Interviewer: The target is a DUF5655 domain-containing protein from Alphaproteobacteria.

Target sequence: MKFAQSLGSDVEIAPKKTSVSLRRKKQFALITPAIKTRIDLGVALKGEEPTARLETYNAMCSHRIRLEAVSDFDDDAKGWVKDAYSRSG

Starting minibinder sequence: MSEEEFEEKKFSEEEKEERRKMAKEKAKNLAKVLKEENPSPEKIKGAIDAFINVIEVLAEQEENISYKLIILFAIIIFDIIKIIFKISQ

Folding the sequences together gives this model.
């Protein structure tokens, strides 16, 4: 019972020109190579209090996390992605 | 002090090759994850197509993007896919 049917059943991976959008009923994350040294991880967390790491972003994804290295995708960033996923379904 | 700077940017062709190998290893790990039992065929195909399209477009249109950025981009996407996979079941 460890098969991941639910990932594919309610999540769409939608590539765009230079980014990847992750969607359930609505977009919950947007991964964008913002400049040659930085990935911007947009997350849909409307209403969440911004912090230094969880910045206000735009109307499509309320917040952004800047990632310059693998270590920047830490437990906090992962938690925000999980939260955005949970809210979008 | 400036320990990371004493290397004086010794990014040789050997280092570039090592990073290319790392990207290849990550792509192989993606293939393993996507072959885990019981994701639906449509979801697997969508995830594979989306990833391949993004990487190919980035490689062709963003030729100036460093291997580091491409590797980081791939790792972030796959880590998110794994997280969603786990919490959805």
């Amino acid at each position: 019972m460890k098969f991941a049917q639910s990932l594919g059943s309610d999540v769409e991976i939608a590539p765009k020109k230079t980014s990847v959008s992750l969607r359930r009923k609505k977009q919950f994350a947007l991964i964008t190579p913002a400049i040659k040294t930085r990935i911007d991880l947009g997350v849909a967390l409307k209403g969440e209090e911004p912090t230094a790491r969880l910045e206000t972003y735009n109307a499509m994804c309320s917040h952004r996390i800047r990632l310059e290295a693998v270590s920047d995708f830490d437990d906090d960033a992962k938690g925000w992605v999980k939260d955005a996923y949970s809210r979008s379904g | 002090m400036s320990e990371e700077e004493f290397e004086e940017k010794k990014f040789s062709e050997e280092e570039k090759e090592e990073r290319r190998k790392m990207a290849k290893e990550k792509a192989k790990n993606l293939a393993k994850v996507l072959k885990e039992e019981n994701p639906s065929p449509e979801k697997i195909k969508g995830a594979i197509d989306a990833f391949i399209n993004v990487i190919e477009v980035l490689a062709e249109q963003e030729e100036n993007i460093s291997y580091k950025l491409i590797i980081l981009f791939a790792i972030i996407i796959f880590d998110i896919i794994k997280i969603i996979f786990k919490i959805s079941q």

Designer: All structures and effects on binding discussed here are computed predictions, not measurements.

Interviewer: The first trial changes the binder's Phe73, in helix 3, to Lys. It lies against the target's Val20, Ile31, Pro33 and Ile39. What happens?

Designer: The predicted effect is negative, and the binder no longer has a reliable placement. That patch is hydrophobic, so burying a charge there is probably costly. The starting design remains the baseline.

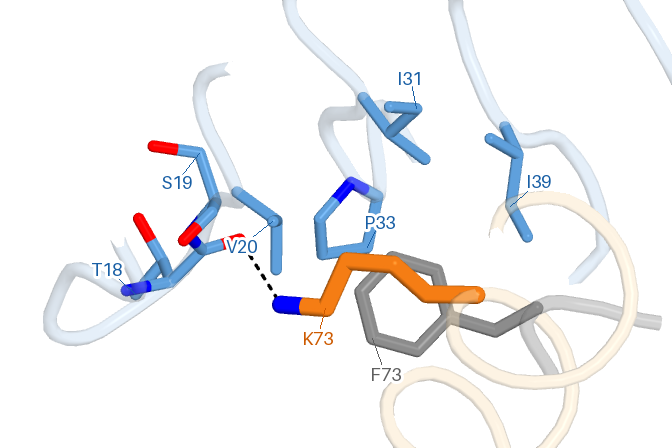
Phe73 to Lys near the target's Val20, Ile31, Pro33 and Ile39, with the old side chain gray, the new one orange and target residues blue. Each close-up shows one of several predicted models, with close polar atoms joined by dashes; the description keeps to bonds found in a majority of the models.

Interviewer: What about Ile75 to Leu, on the same helix, where the binder meets the target's Val70?

Designer: The calculation is indifferent, so Ile stays. Leu also reaches Val70, and a few contacts appear elsewhere without a net benefit. Either hydrophobic shape seems adequate.

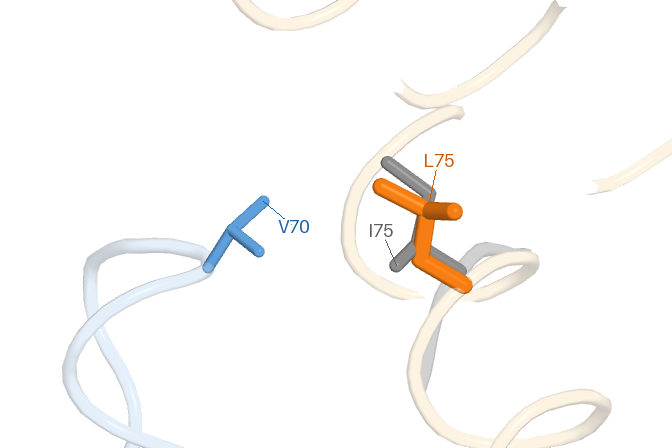
Ile75 to Leu beside the target's Val70.

Interviewer: Next come Ser66 to Glu, Phe85 to Gly and Gln89 to Phe. The two loop residues have no lasting target contact, while Phe85 rests on the target's Leu7.

Designer: The predicted effect is neutral, and none is kept. Glu66 forms a salt bridge with the target's Lys36, while Gly85 and Phe89 only graze its Leu7 and Gly8. Gains and losses may cancel, or these positions may matter little.

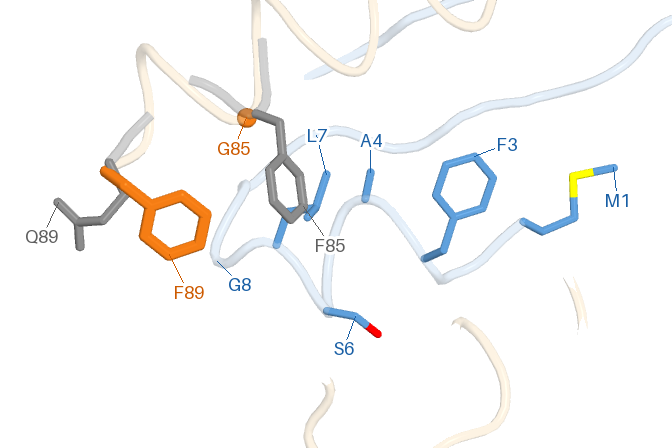
Phe85 to Gly and Gln89 to Phe near the target's Phe3, Leu7 and Gly8.

Interviewer: And Ile76 to Pro with Ser88 to Tyr? Both are in helix 3, where Ile76 contacts the target's Leu67 and Phe73, and Ser88 brushes its Tyr85.

Designer: The pair is strongly disfavored by the calculation, which finds no dependable binding arrangement. Proline lacks the backbone NH a helix needs and may distort the main binding helix, though Tyr88 could contribute. Both are dropped.

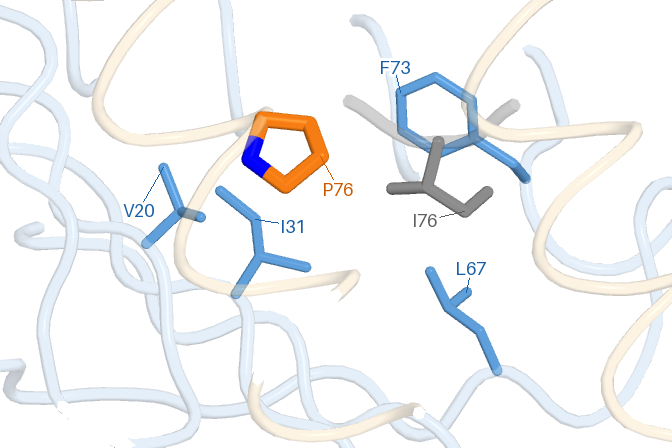
Ile76 to Pro, overlaid on the earlier pose, near the target's Val20, Ile31, Leu67 and Phe73.

Interviewer: Ala27, in helix 1, has no consistent contact with the target. How does Ala27 to Gly fare?

Designer: It is computed to be favorable and joins the baseline. Gly27 makes no regular contact either, so the contacts don't explain the gain.

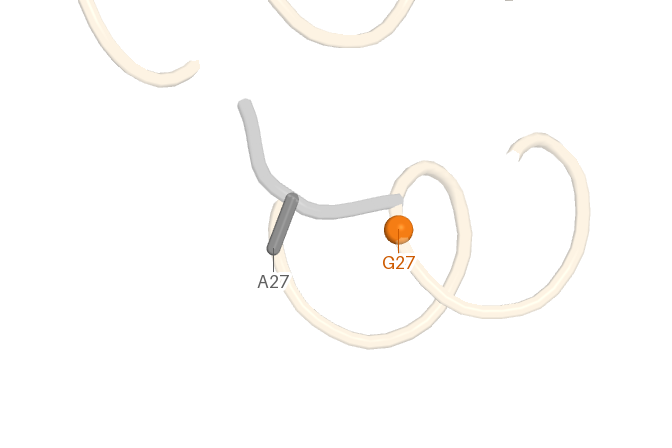
Ala27 to Gly, with no target residue close enough to draw.

Interviewer: Now take Glu37 to Pro in a loop, Ala59 to Leu in helix 2, and Ile87 to Leu in helix 3. Only Ile87 steadily touches the target, at Lys82 and Tyr85.

Designer: The predicted effect is positive, and all three are carried forward. Leu87 keeps both partners, Leu59 skims the target's Val70, and Pro37 has no stable contact. Packing may fit a little better, but no single substitution can take the credit.

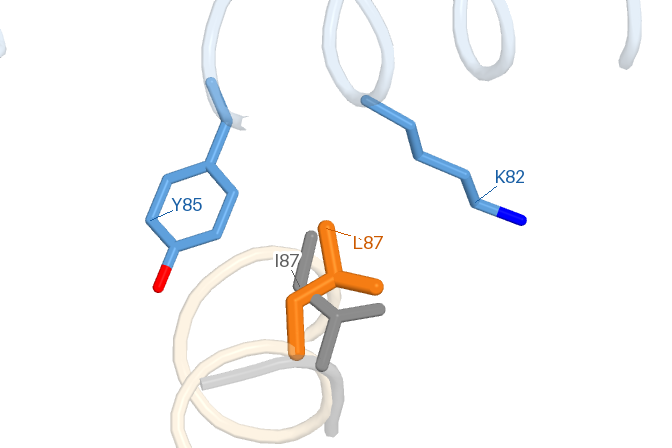
Ile87 to Leu beside the target's Lys82 and Tyr85.

Interviewer: What of Phe73 to Leu with Ile80 to Glu? The binder's Phe73 covers the patch around the target's Ile31, and Ile80 sits against the target's Leu22, Ile31, Leu41 and Phe73.

Designer: That is computed to be highly unfavorable, with no trustworthy pose, so the baseline stands. A carboxylate among Ile80's nonpolar neighbors is the likelier problem, although the smaller Leu73 isn't tested separately.

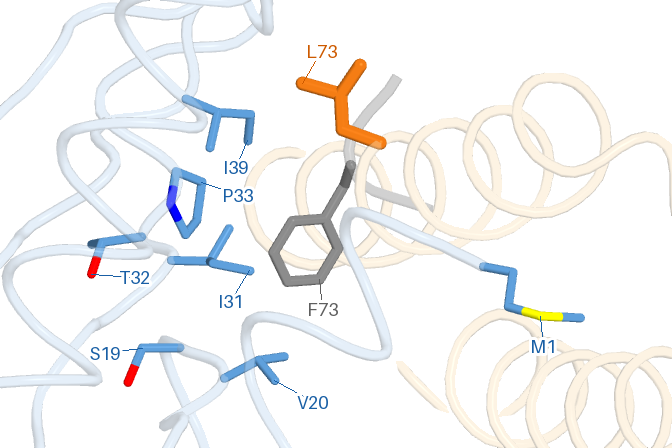
Phe73 to Leu near the target's Val20, Ile31, Pro33 and Ile39.

Interviewer: How about Ile55 to Met, at a helix 2 position without a persistent target contact?

Designer: The calculation favors it, and it enters the baseline. Met55 has no firm contact at this stage either, which leaves the reason unclear.

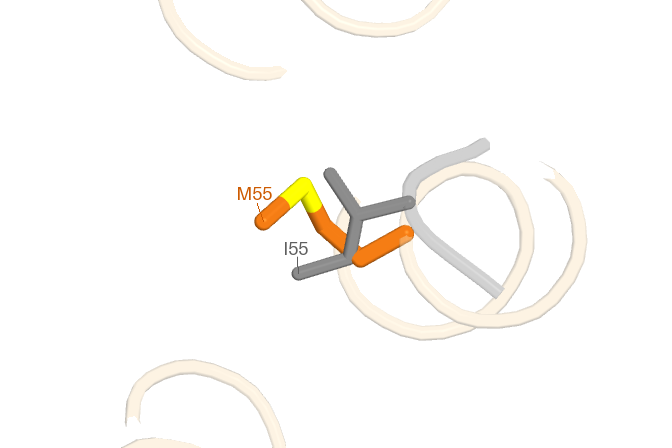
Ile55 to Met, with no target residue near enough to show.

Interviewer: Then there is Leu69 to Glu with Phe73 to Met. Leu69, in helix 3, lies along the target's Pro33 and Lys36 through Ile39. The binder's Phe73 touches the target's Ser19, Val20, Ile31, Pro33 and Ile39.

Designer: The predicted effect is strongly negative, so neither is kept. Glu69 hydrogen-bonds to the target's Ala34 backbone but loses Lys36, Arg38 and Ile39, while Met73 loses Ser19 and Val20. The binder shifts, and its Ile80 leaves the target's Ile31 and Leu41. One hydrogen bond may not repay partly burying a charge.

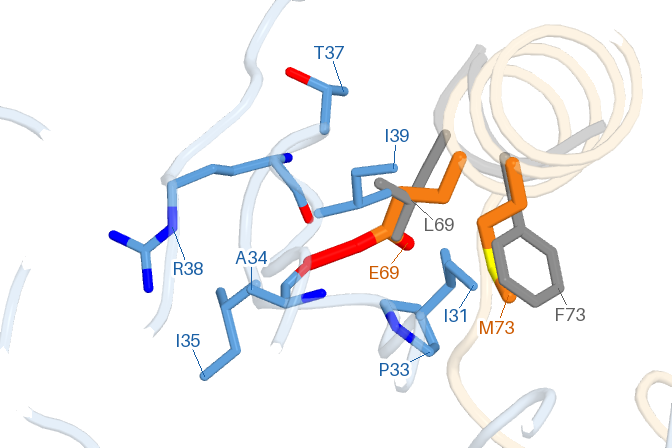
Leu69 to Glu and Phe73 to Met near the target's Ile31, Pro33, Ala34, Thr37 and Ile39.

Interviewer: What does Lys16 to Leu do? That helix 1 residue makes no sustained contact with the target.

Designer: Its computed effect is negligible, and Lys stays. Leu doesn't engage the target either, so the added hydrophobicity presumably goes unused.

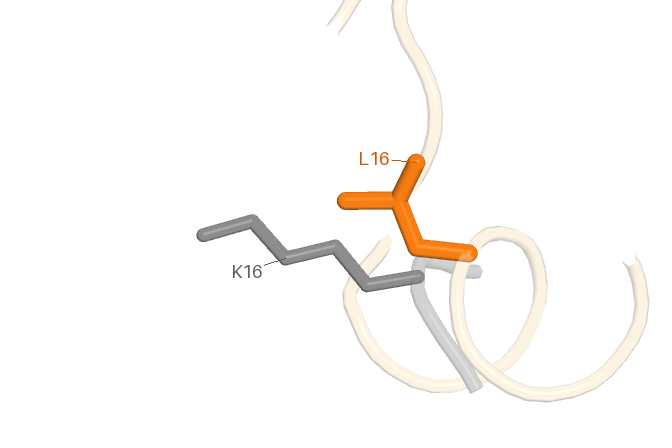
Lys16 to Leu, with no target residue within drawing range.

Interviewer: Consider Glu56 to Tyr, Leu69 to Gln and Phe73 to Ile. Glu56, in helix 2, touches the target's Val70, while the other two cover the loop around its Thr37 and the patch around its Ile31.

Designer: The set is disfavored by the calculation and is discarded. Tyr56 still meets Val70, and Gln69 hydrogen-bonds to the backbone of the target's Ala34, Lys36 and Arg38. However, Ile73 misses Ser19 and Val20, and the binder's Leu72 and Ile80 lose contacts. Poorer packing may outweigh the new bonds, but the three effects can't be separated.

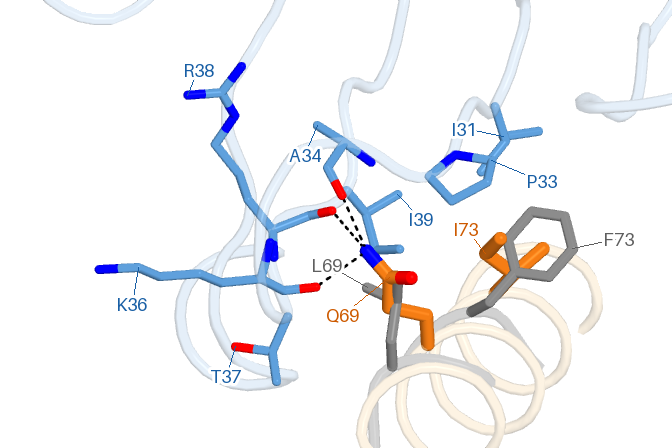
Leu69 to Gln and Phe73 to Ile near the target's Ile31, Pro33, Ala34, Lys36 and Arg38.

Interviewer: And Ile83 to Ala? In helix 3, Ile83 nestles against the target's Phe73, Lys78 and Lys82.

Designer: This is computed to be very unfavorable, and the predicted placement becomes unreliable. A methyl group probably cannot cover the aromatic ring and the hydrocarbon stems of those lysines. Ile83 is retained.

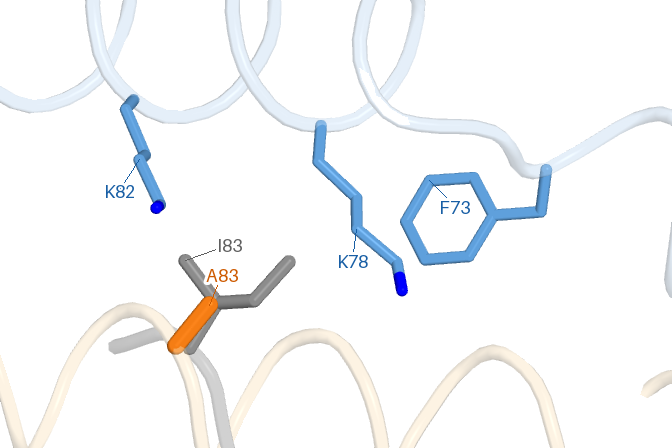
Ile83 to Ala beside the target's Phe73, Lys78 and Lys82.

Interviewer: Next are Ala31 to Ser in helix 1 and Ala74 to Lys in helix 3. Neither alanine has a steady partner on the target.

Designer: The pair is favored by the calculation and adopted. Ser31 hydrogen-bonds to the backbone of the target's Ile13, while Lys74 finds no lasting partner. The pose shifts: the binder's Leu30 and Phe51 meet Ile13, its Ala23 meets Pro15, and its Phe85 leaves Leu7. The hydroxyl may anchor helix 1 to that strand, though Lys74 could also influence the shift.

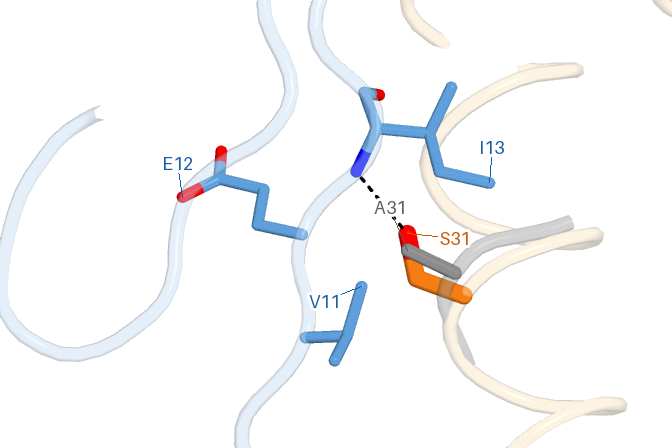
Ala31 to Ser, with the old binder overlaid on the new pose, near the target's Val11, Glu12 and Ile13.

Interviewer: What about Ala23 to Phe with Leu69 to Trp? Ala23, in helix 1, now touches the target's Pro15, and Leu69 still lines its Thr37 loop.

Designer: The predicted effect is large and negative, leaving the baseline unchanged. Phe23 keeps Pro15, and Trp69 keeps most of its neighbors and bonds to the target's Arg38 backbone. But the binder's Met55 loses Pro15 and Thr18, and its Leu59 loses Pro33. One or both rings may prop helix 2 away from the target.

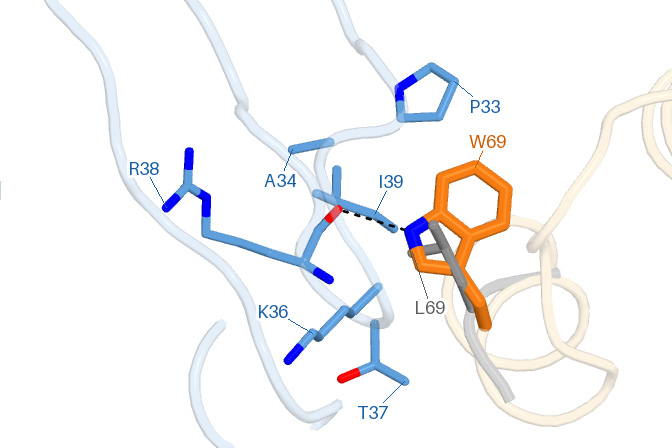
Leu69 to Trp near the target's Pro33, Lys36, Thr37, Arg38 and Ile39.

Interviewer: Pro37 to Glu restores the binder's original loop residue. The proline just grazes the target's Gln5. What is predicted?

Designer: The effect is essentially neutral, so Pro stays. Glu37 merely brushes the target's Ser6. This suggests the proline contributes little, at least in the current baseline.

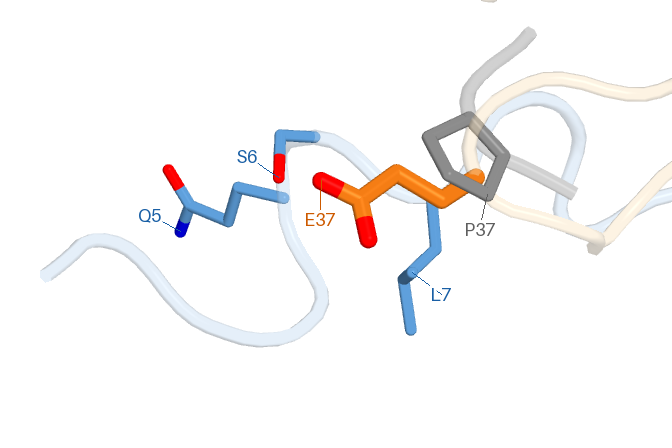
Pro37 to Glu near the target's Gln5, Ser6 and Leu7.

Interviewer: How do Leu34 to Gln and Ile80 to Arg fare? Leu34, in helix 1, contacts the target's Ile13, and Ile80 its Ile31, Leu41 and Phe73.

Designer: They are heavily disfavored by the calculation, yield no credible pose and are dropped. Both put polar groups against hydrophobic surface. Position 80 has now fared badly with either charge, suggesting it needs a nonpolar residue, though each trial includes another substitution.

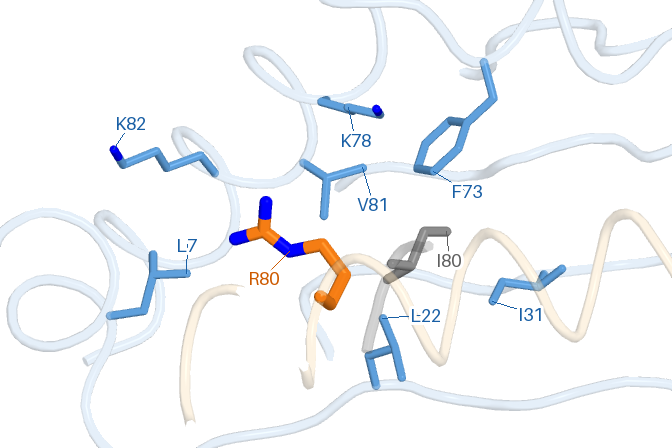
Ile80 to Arg near the target's Leu22, Ile31, Phe73 and Val81.

Interviewer: Now Leu69 to Gln is paired with Phe73 to Met. Leu69 contacts the target's Pro33 and Lys36 through Ile39, and the binder's Phe73 contacts its Val20, Ile31, Pro33 and Ile39.

Designer: This combination is computed to be favorable and becomes the baseline. Gln69 hydrogen-bonds to the target's Ala34, Lys36 and Arg38 backbone while lying against Thr37 and Ile39. Met73 touches the target's Ile31, Thr32, Pro33 and Ile39, and the binder's Met55 takes up Val20. The binder's Lys68 also bonds to the target's Glu68 backbone.

Unlike Glu, a neutral amide can both donate and accept hydrogen bonds, which may suit this loop, and flexible Met may fit beside it better than Ile. Both substitutions appeared in disfavored combinations on an earlier baseline, so their benefit seems to depend on context.

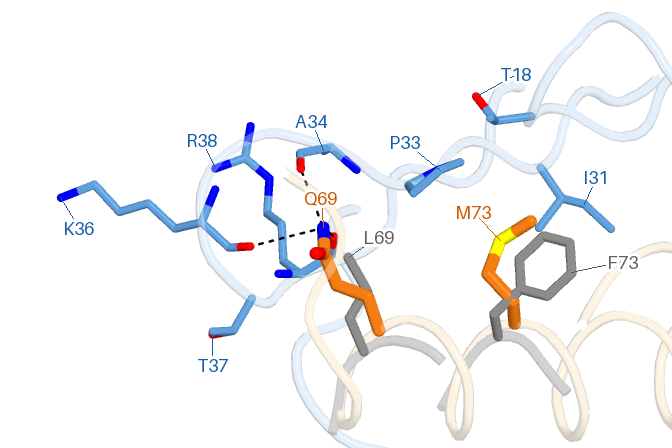
Leu69 to Gln and Phe73 to Met near the target's Ile31, Pro33, Ala34, Lys36 and Arg38.

Interviewer: And Ile83 to Leu, at the spot bordered by the target's Phe73, Lys78 and Lys82?

Designer: The computed result hardly moves, so Ile stays. Leu83 keeps both lysines and trades the target's Phe73 for Val81, which the binder's Ile80 loses. Given the result with Ala, hydrophobic bulk seems to matter more than branching.

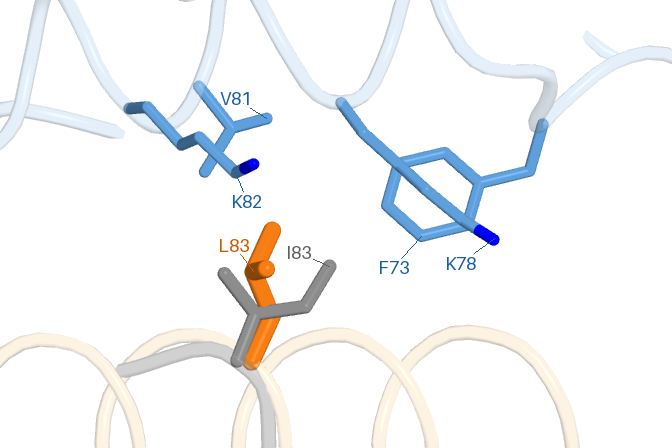
Ile83 to Leu beside the target's Phe73, Lys78, Val81 and Lys82.

Interviewer: Which design comes out best overall?

Designer: The baseline that gained Gln69 and Met73, which also carries Gly27, Ser31, Pro37, Met55, Leu59, Lys74 and Leu87. It is strongly favored over the start, with a confidently predicted interface.

Its sequence is: MSEEEFEEKKFSEEEKEERRKMAKEKGKNLSKVLKEPNPSPEKIKGAIDAFINVMEVLLEQEENISYKQIILMKIIIFDIIKIIFKLSQ

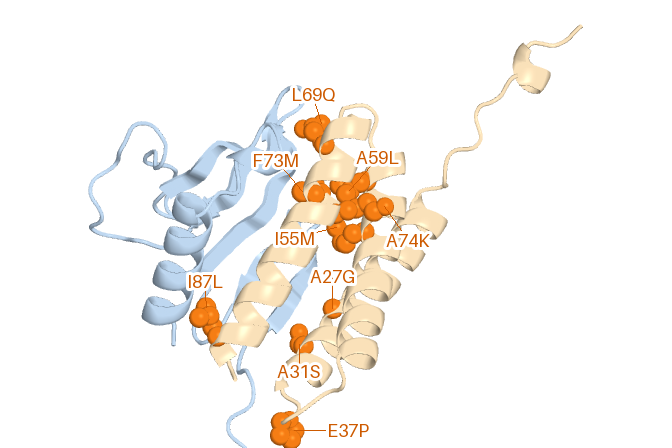
The final complex, with the target pale blue, the binder pale orange and side chains that differ from the start as orange spheres.

Interviewer: So what does this target want from a binder?

Designer: The predictions favor an unbroken helix with a hydrophobic face. The binder's Leu72, Met73, Ile76, Ile77 and Ile80 cover the surface formed by the target's Val20, Ile31, Ile39, Leu41, Leu67 and Phe73. Binder position 83 needs bulk like Ile or Leu against the target's Lys78 and Lys82, and Ile84 and Leu87 extend the face to its Tyr85.

At the edges, they favor neutral groups that bond to the target's backbone: Gln69, accompanied by Met73, at the Ala34 to Arg38 loop, and Ser31, introduced with Lys74, at Ile13. The binder's Leu30, Leu34, Phe51 and Met55 add nonpolar cover around the target's Ile13 and Val20.

They argue against Lys at binder position 73 and Ala at 83. With less certainty, since these came in combinations, they also disfavor charge at 69 or 80, proline at 76, and large rings at 23 and 69.